Nanobody substitutions against a VgrG/Pvc8 family protein

The surface this nanobody covers is a patch of beta strands and adjoining loops, mixing aromatic, polar and charged side chains. It belongs to a VgrG/Pvc8 family contractile injection system protein from Delftia acidovorans, and the sequence may represent just one domain.

Target: MTRRVTIHTPLGEQLHFRELRGQENISQLFSLDVEMLSESESIDPKALLGKNPTIEIETQGGGRRFIDGIVTRFGMQGQDHRHYAYKARLSPW

Starting nanobody: QVQLQESGGGLVQAGGSLRLSCAASGNSDDYYYMGWYRQAPGKEREFVAAIRRRGNTDYADSVKGRFTISRDNAKNTVYLQMNSLKPEDTAVYYCASKSSRYWGQGTQVTVSS

Predicted complex (target, then binder):
Amino acid sequence: MTRRVTIHTPLGEQLHFRELRGQENISQLFSLDVEMLSESESIDPKALLGKNPTIEIETQGGGRRFIDGIVTRFGMQGQDHRHYAYKARLSPW
Amino acid sequence: QVQLQESGGGLVQAGGSLRLSCAASGNSDDYYYMGWYRQAPGKEREFVAAIRRRGNTDYADSVKGRFTISRDNAKNTVYLQMNSLKPEDTAVYYCASKSSRYWGQGTQVTVSS
């Protein structure tokens, strides 16, 4: 990933974008895996499962691209110092 | 620079309806994802509903089927239609643009039993 990316979810500032996989080759049926960081170790998956977050990607011309997806999986991946890593799988429907 | 202006709050009896409005100014990309949050006294702010420029929506489970979020892109305005109101819906309701980190001033909704 080489561009500024932000994710918008119902949890707002509790989740911060870290990494997106599968974005470059989406062919309508591919899912996206999004890694996010939080200071909270106790995020309830029900706050995100079935919700439709938006990924905002800064483009080369200074514009923005928006990808909306449905969360089909969500869970904690681990810790990195003072942050907890979470992974969501998004369906691009 | 960026302003969100809420309106439509008030006092209503349980079972009643209210419609909240949020007018936004500025670059429309800053308002692609807009939402409503609420905060009751002594409680944490909680998510209510969100809508994208394309019209797709999310709702908190506690309001599904009773509240409807909508938007008028030509006016940069987002609406929250609140039906079948309950006393537990009593809160200050905030409009937010999460991508711009801006919040409105809040509008009080009070549902009497």

Residues are numbered sequentially along each chain, not by an antibody scheme. All structures and effects on binding are predictions from computer models, not measurements. Each design makes one substitution in the running best, initially the starting nanobody.

Problem: In the binder's CDR3, Lys98 goes to Arg. How does the design compare?

Solution: The substitution is predicted to be beneficial and is carried forward. Lysine only grazes target His8 and Glu13, whereas arginine rests against His8 and forms a salt bridge with Glu56, despite the nearby positive charge of target Arg64. Binder Ser99 also gains a hydrogen bond to the target's Thr9 backbone. The broad, flat guanidinium group may suit this spot better.

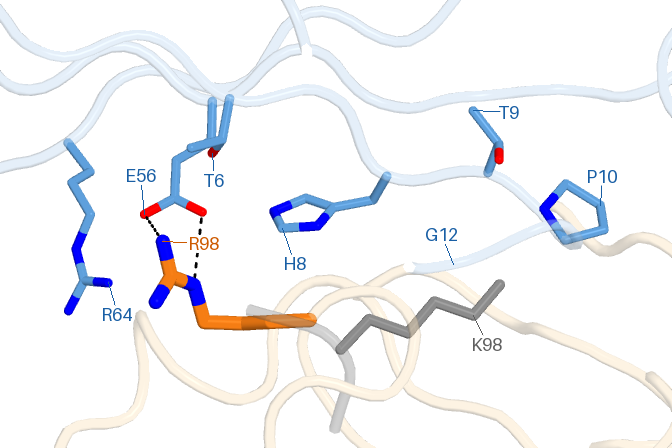
Lys98 to Arg near target His8, Glu56 and Arg64, with the old side chain gray, the new one orange and target residues blue. Each close-up shows one of several predicted models, with close polar atoms joined by dashes; the discussion ignores those that don't recur across predictions.

Problem: What follows from Ser100 to Arg, also in CDR3?

Solution: This design scores below the running best and is dropped. Serine brushes target Gly12 and Glu13, while arginine finds no lasting partner. The backbone of binder Ser99 gains a hydrogen bond to target His8, so the contacts do not readily explain the decline.

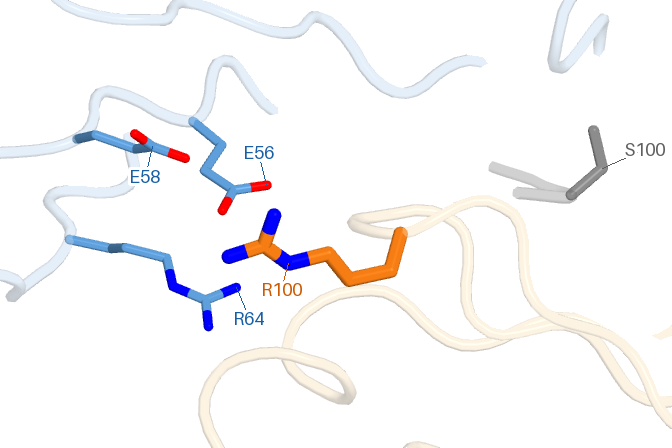
Ser100 to Arg, with the old binder laid onto the new pose, and target Glu56, Glu58 and Arg64.

Problem: How does Asp29 to Tyr fare in CDR1?

Solution: It ranks far lower and is discarded. Aspartate lies against target Arg64 and Phe66, but the tyrosine variant cannot be placed reliably on the target. A small, negative side chain plausibly fits beside Arg64 better than a bulky neutral ring.

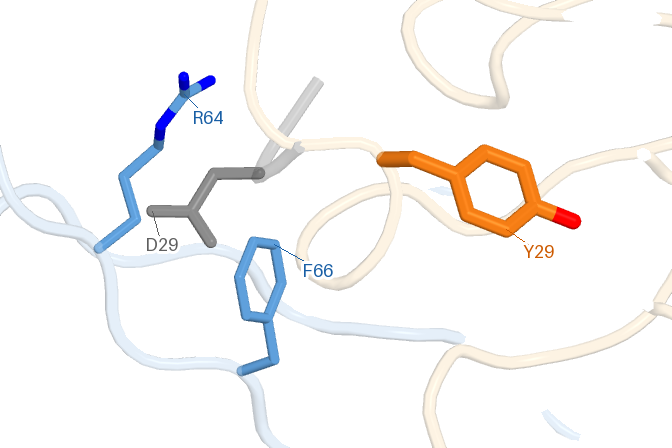
Asp29 to Tyr, laid onto the earlier pose, beside target Arg64 and Phe66.

Problem: What is the effect of Arg52 to Asn in the binder's CDR2?

Solution: The design outperforms the running best in silico and replaces it. Arginine lies against the target's Asn52 and hydrogen bonds to its backbone, while the new asparagine only skims target Thr54 and Asp68.

The neighbors rearrange. Binder Asn56 gives up hydrogen bonds to target Asn52 and Asp68 and instead leans on that Asn52, which gains hydrogen bonds from the binder's Thr57 backbone and Asp58. The shorter side chain may let CDR2 settle more closely around this target loop.

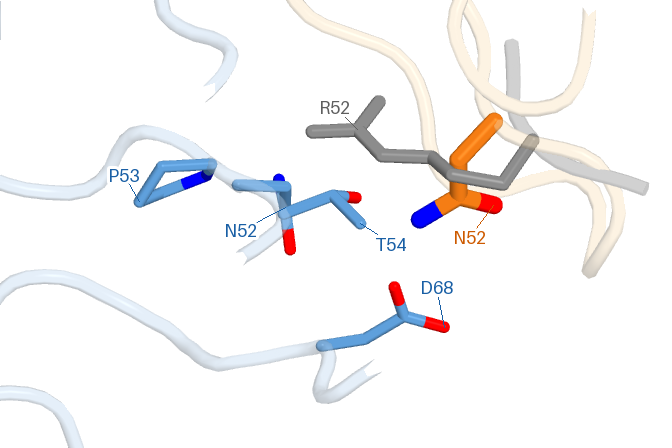
Binder Arg52 to Asn, with target Asn52, Pro53, Thr54 and Asp68.

Problem: In CDR1, how does Asp30 to Asn compare?

Solution: It is predicted to be neutral, and Asp30 stays. The salt bridge with target Arg64 becomes a hydrogen bond to the same residue. A polar partner seems sufficient here, even without the charge.

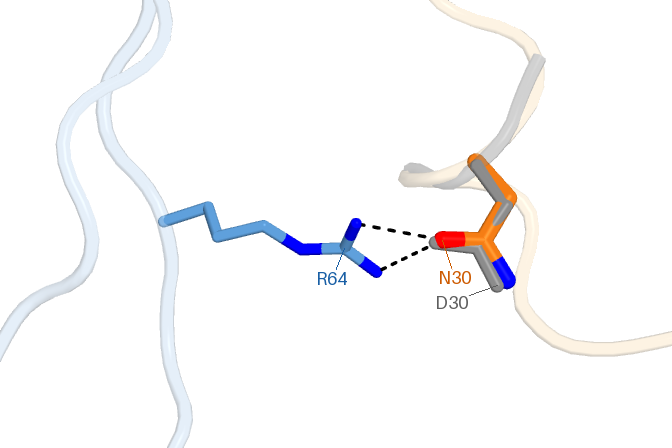
Asp30 to Asn beside target Arg64.

Problem: What happens with Tyr33 to Val in CDR1?

Solution: The variant scores far below the running best and is not kept. Tyrosine rests against target His8 and Thr9, and with valine the modelled binding arrangement becomes uncertain. Valine is hydrophobic but probably too short to replace the ring.

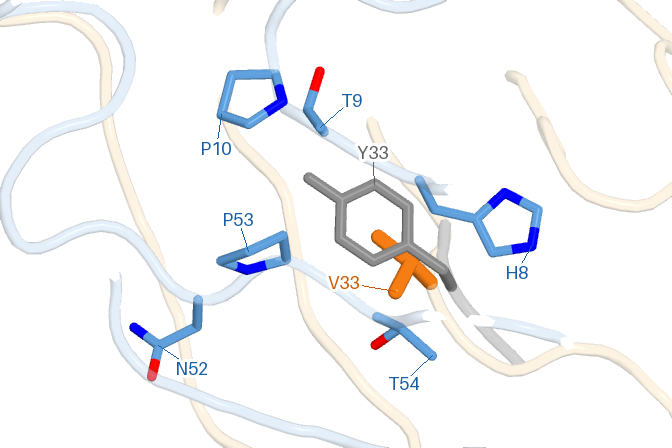
Tyr33 to Val, laid onto the earlier pose, near target His8, Thr9 and Pro10.

Problem: At the same position, how does Tyr33 to Thr fare?

Solution: It is predicted to be strongly deleterious, so tyrosine remains. No dependable pose emerges. Threonine has a hydroxyl, as tyrosine does, but its roughly valine-sized body presumably cannot reproduce the contact with target His8 and Thr9.

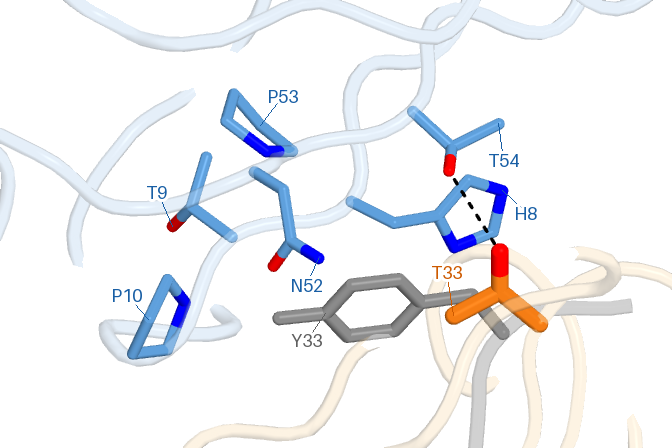
Tyr33 to Thr near target His8, Thr9 and Pro10.

Problem: What does Ser99 to Gly do in CDR3?

Solution: The design ranks about level with the running best, which keeps Ser99. Serine touches target His8 and hydrogen bonds with it and with the backbones of Ile7 and Glu13. Glycine makes only glancing contact with His8, Gly12 and Glu13. The contacts do not explain why this costs so little, a caution against assuming that every modelled hydrogen bond matters.

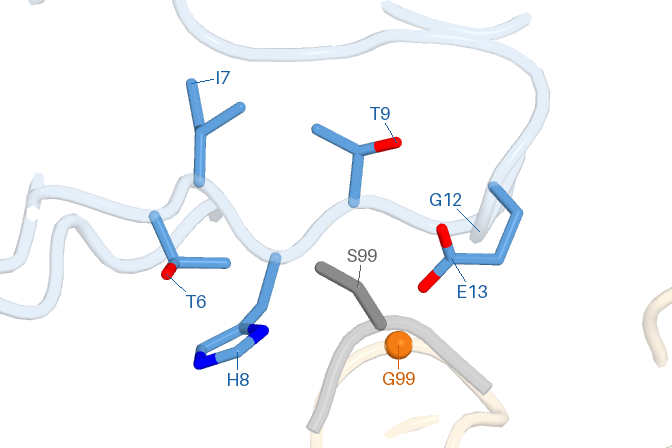
Ser99 to Gly, with target Ile7, His8, Gly12 and Glu13.

Problem: Back in CDR1, how does Tyr33 to Ser compare?

Solution: It underperforms badly in silico and is set aside. Tyrosine's contact with target His8 and Thr9 again gives way to an uncertain placement. Valine, threonine and serine differ in polarity yet fare alike, which points to the missing ring or its bulk.

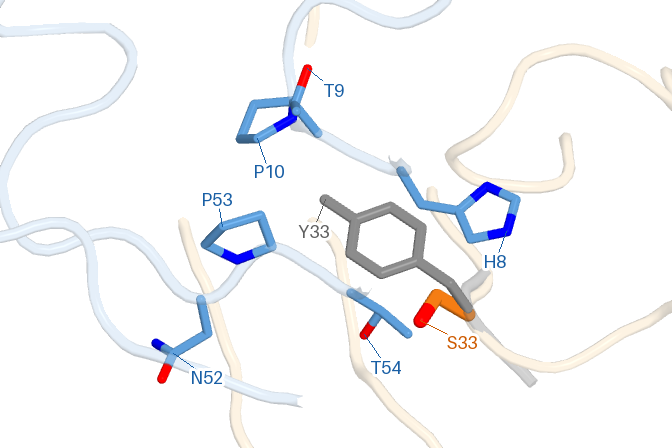
Tyr33 to Ser, laid onto the earlier pose, near target His8, Thr9 and Pro10.

Problem: What is the outcome of Tyr32 to Val, one residue earlier?

Solution: This design ranks lower, and Tyr32 is retained. Tyrosine spans target Thr54, Phe66 and Asp68 and hydrogen bonds to Asp68. Valine touches His8 and Phe66 but loses Thr54 and Asp68, and binder Asp29 loses its contact with Phe66. The ring's reach and its hydroxyl may both help, though this substitution cannot separate them.

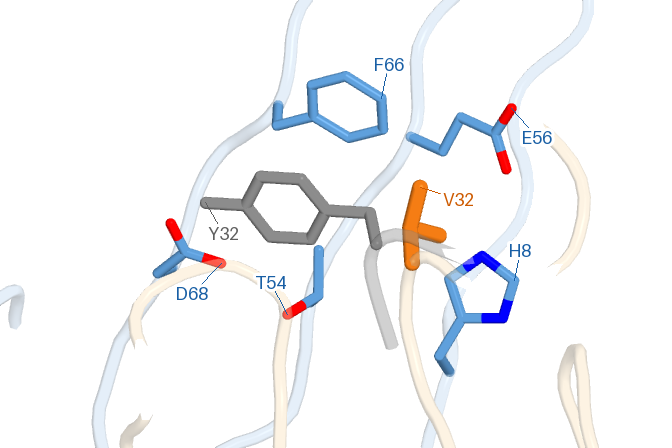
Tyr32 to Val, with target His8, Thr54, Phe66 and Asp68.

Problem: In CDR3, how does Arg98 to Ile fare?

Solution: It scores about the same, so arginine stays. In this comparison, arginine lies against target His8 with its charge close to the positive Arg4 and Arg64. Isoleucine keeps the His8 contact without that repulsion, suggesting that a positive charge here is dispensable.

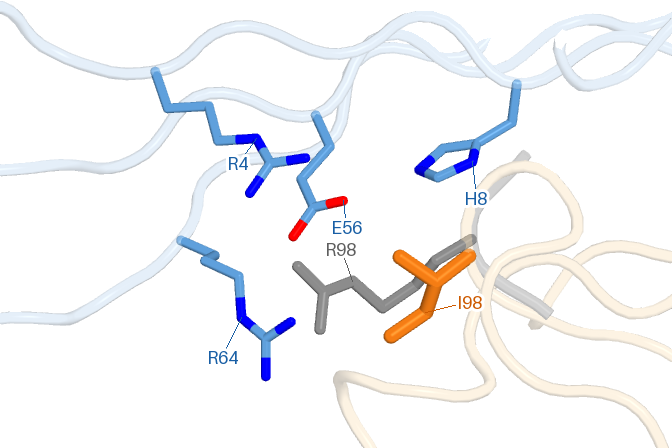
Arg98 to Ile among target Arg4, His8, Glu56 and Arg64.

Problem: What follows from Ser100 to Gly in the same loop?

Solution: The design scores above the running best and takes its place. Serine's faint contact with target Gly12 and Glu13 disappears, and glycine has no persistent contact of its own. However, the backbone of binder Arg98 gains a hydrogen bond to target His8. Glycine may let the loop adopt a better shape, which would also fit the poorer result with bulky arginine at position 100.

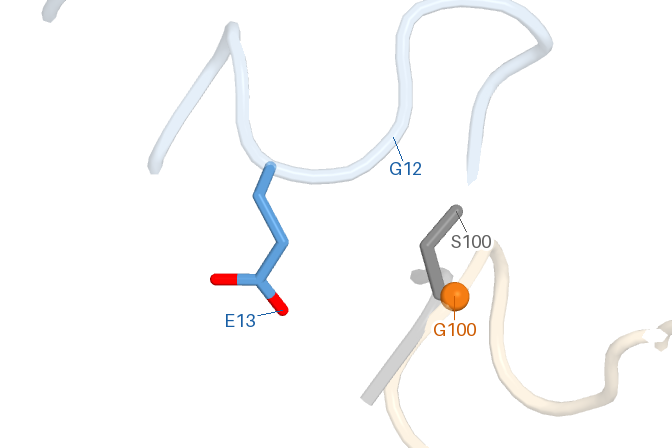
Ser100 to Gly near target Gly12 and Glu13.

Problem: With Gly100 in place, how does Tyr33 to Val compare?

Solution: Once more it ranks far lower and is dropped. Valine touches target Thr54 instead of His8 and Thr9, the binder shifts, and its framework Tyr37 loses a hydrogen bond to the target's Pro10 backbone. Tyr33 thus appears to help position the whole nanobody.

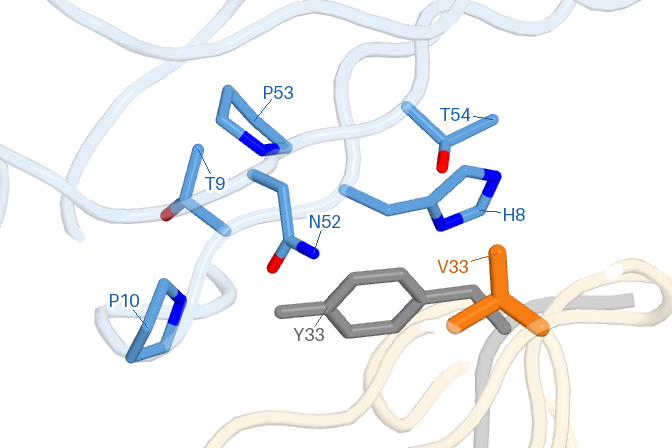
Tyr33 to Val in the Gly100 design, with target His8, Thr9, Pro10 and Thr54.

Problem: What does Ser28 to Asp do in CDR1?

Solution: The predicted effect is neutral, and Ser28 is kept. Neither side chain holds a contact with the target, so the added negative charge apparently has nothing to pair with.

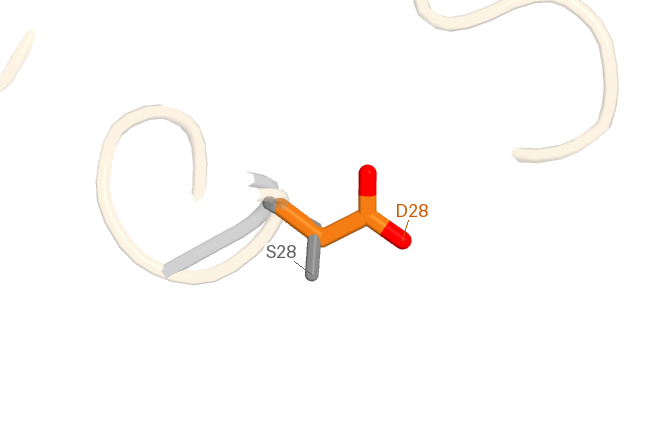
Ser28 to Asp, with no target residue close enough to be drawn.

Problem: How does Arg98 to Tyr fare in CDR3?

Solution: It underperforms the running best in silico and is not adopted. Tyrosine lies against target His8 and Glu56 but lacks arginine's salt bridge to Glu56 and backbone hydrogen bond to His8. Binder Ser99 no longer nestles against His8, though it gains hydrogen bonds with that residue and the Ile7 backbone. Since uncharged isoleucine is tolerated, the rigid ring's fit is a likelier cause than lost charge.

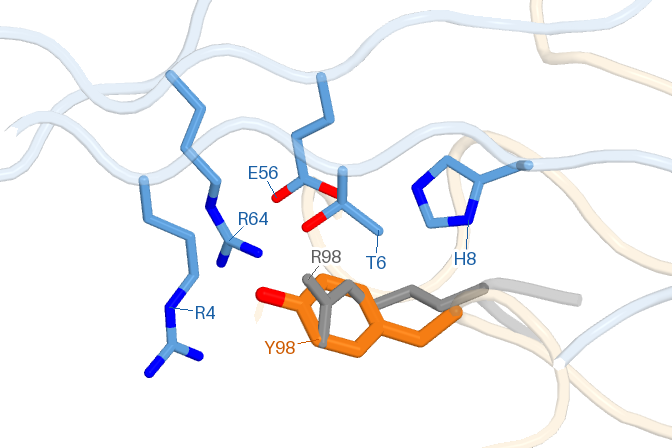
Arg98 to Tyr near target His8, Glu56 and Arg64.

Problem: What happens with Arg98 to Ser?

Solution: The two designs rank about equally, and Arg98 stays. Serine preserves the backbone hydrogen bond to target His8 but loses the side-chain contact and the Glu56 salt bridge. Binder Arg101 now pairs with Glu56 and hydrogen bonds to Thr6, while sitting near the like-charged Arg64. This neighbor may compensate for the loss.

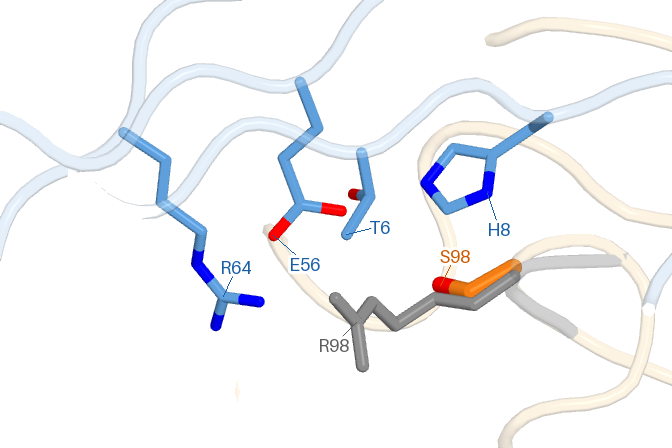
Arg98 to Ser, with target Thr6, His8, Glu56 and Arg64.

The best design overall combines Lys98 to Arg, Arg52 to Asn and Ser100 to Gly. It ranks far higher than the starting nanobody, and its interface is predicted with confidence.

Final nanobody: QVQLQESGGGLVQAGGSLRLSCAASGNSDDYYYMGWYRQAPGKEREFVAAINRRGNTDYADSVKGRFTISRDNAKNTVYLQMNSLKPEDTAVYYCASRSGRYWGQGTQVTVSS

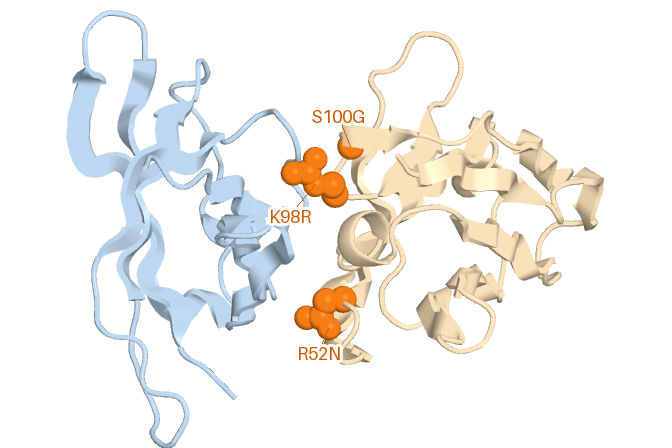
The final complex, with the target pale blue, the binder pale orange and the side chains at 52, 98 and 100 as orange spheres.

Against this target, the predictions favor a binder anchored by CDR1: Tyr33 against target His8 and Thr9, Tyr32 across Thr54, Phe66 and Asp68, and Asp29 beside Arg64 and Phe66. Binder position 30 can meet Arg64 with either aspartate or asparagine. Framework Tyr37 and Phe47 contact target Pro10, and CDR2 Arg54 pairs with Asp68, though these are untested by substitution.

Elsewhere, the predictions favor asparagine over arginine at binder position 52, with residues 56 to 58 engaging the target's Asn52, and glycine at 100. Position 98, beside target His8, does well with arginine and tolerates isoleucine or serine, while 99 accepts serine or glycine. The models argue most strongly against small side chains at 33 and tyrosine at 29, and also against valine at 32, lysine or tyrosine at 98 and arginine at 100.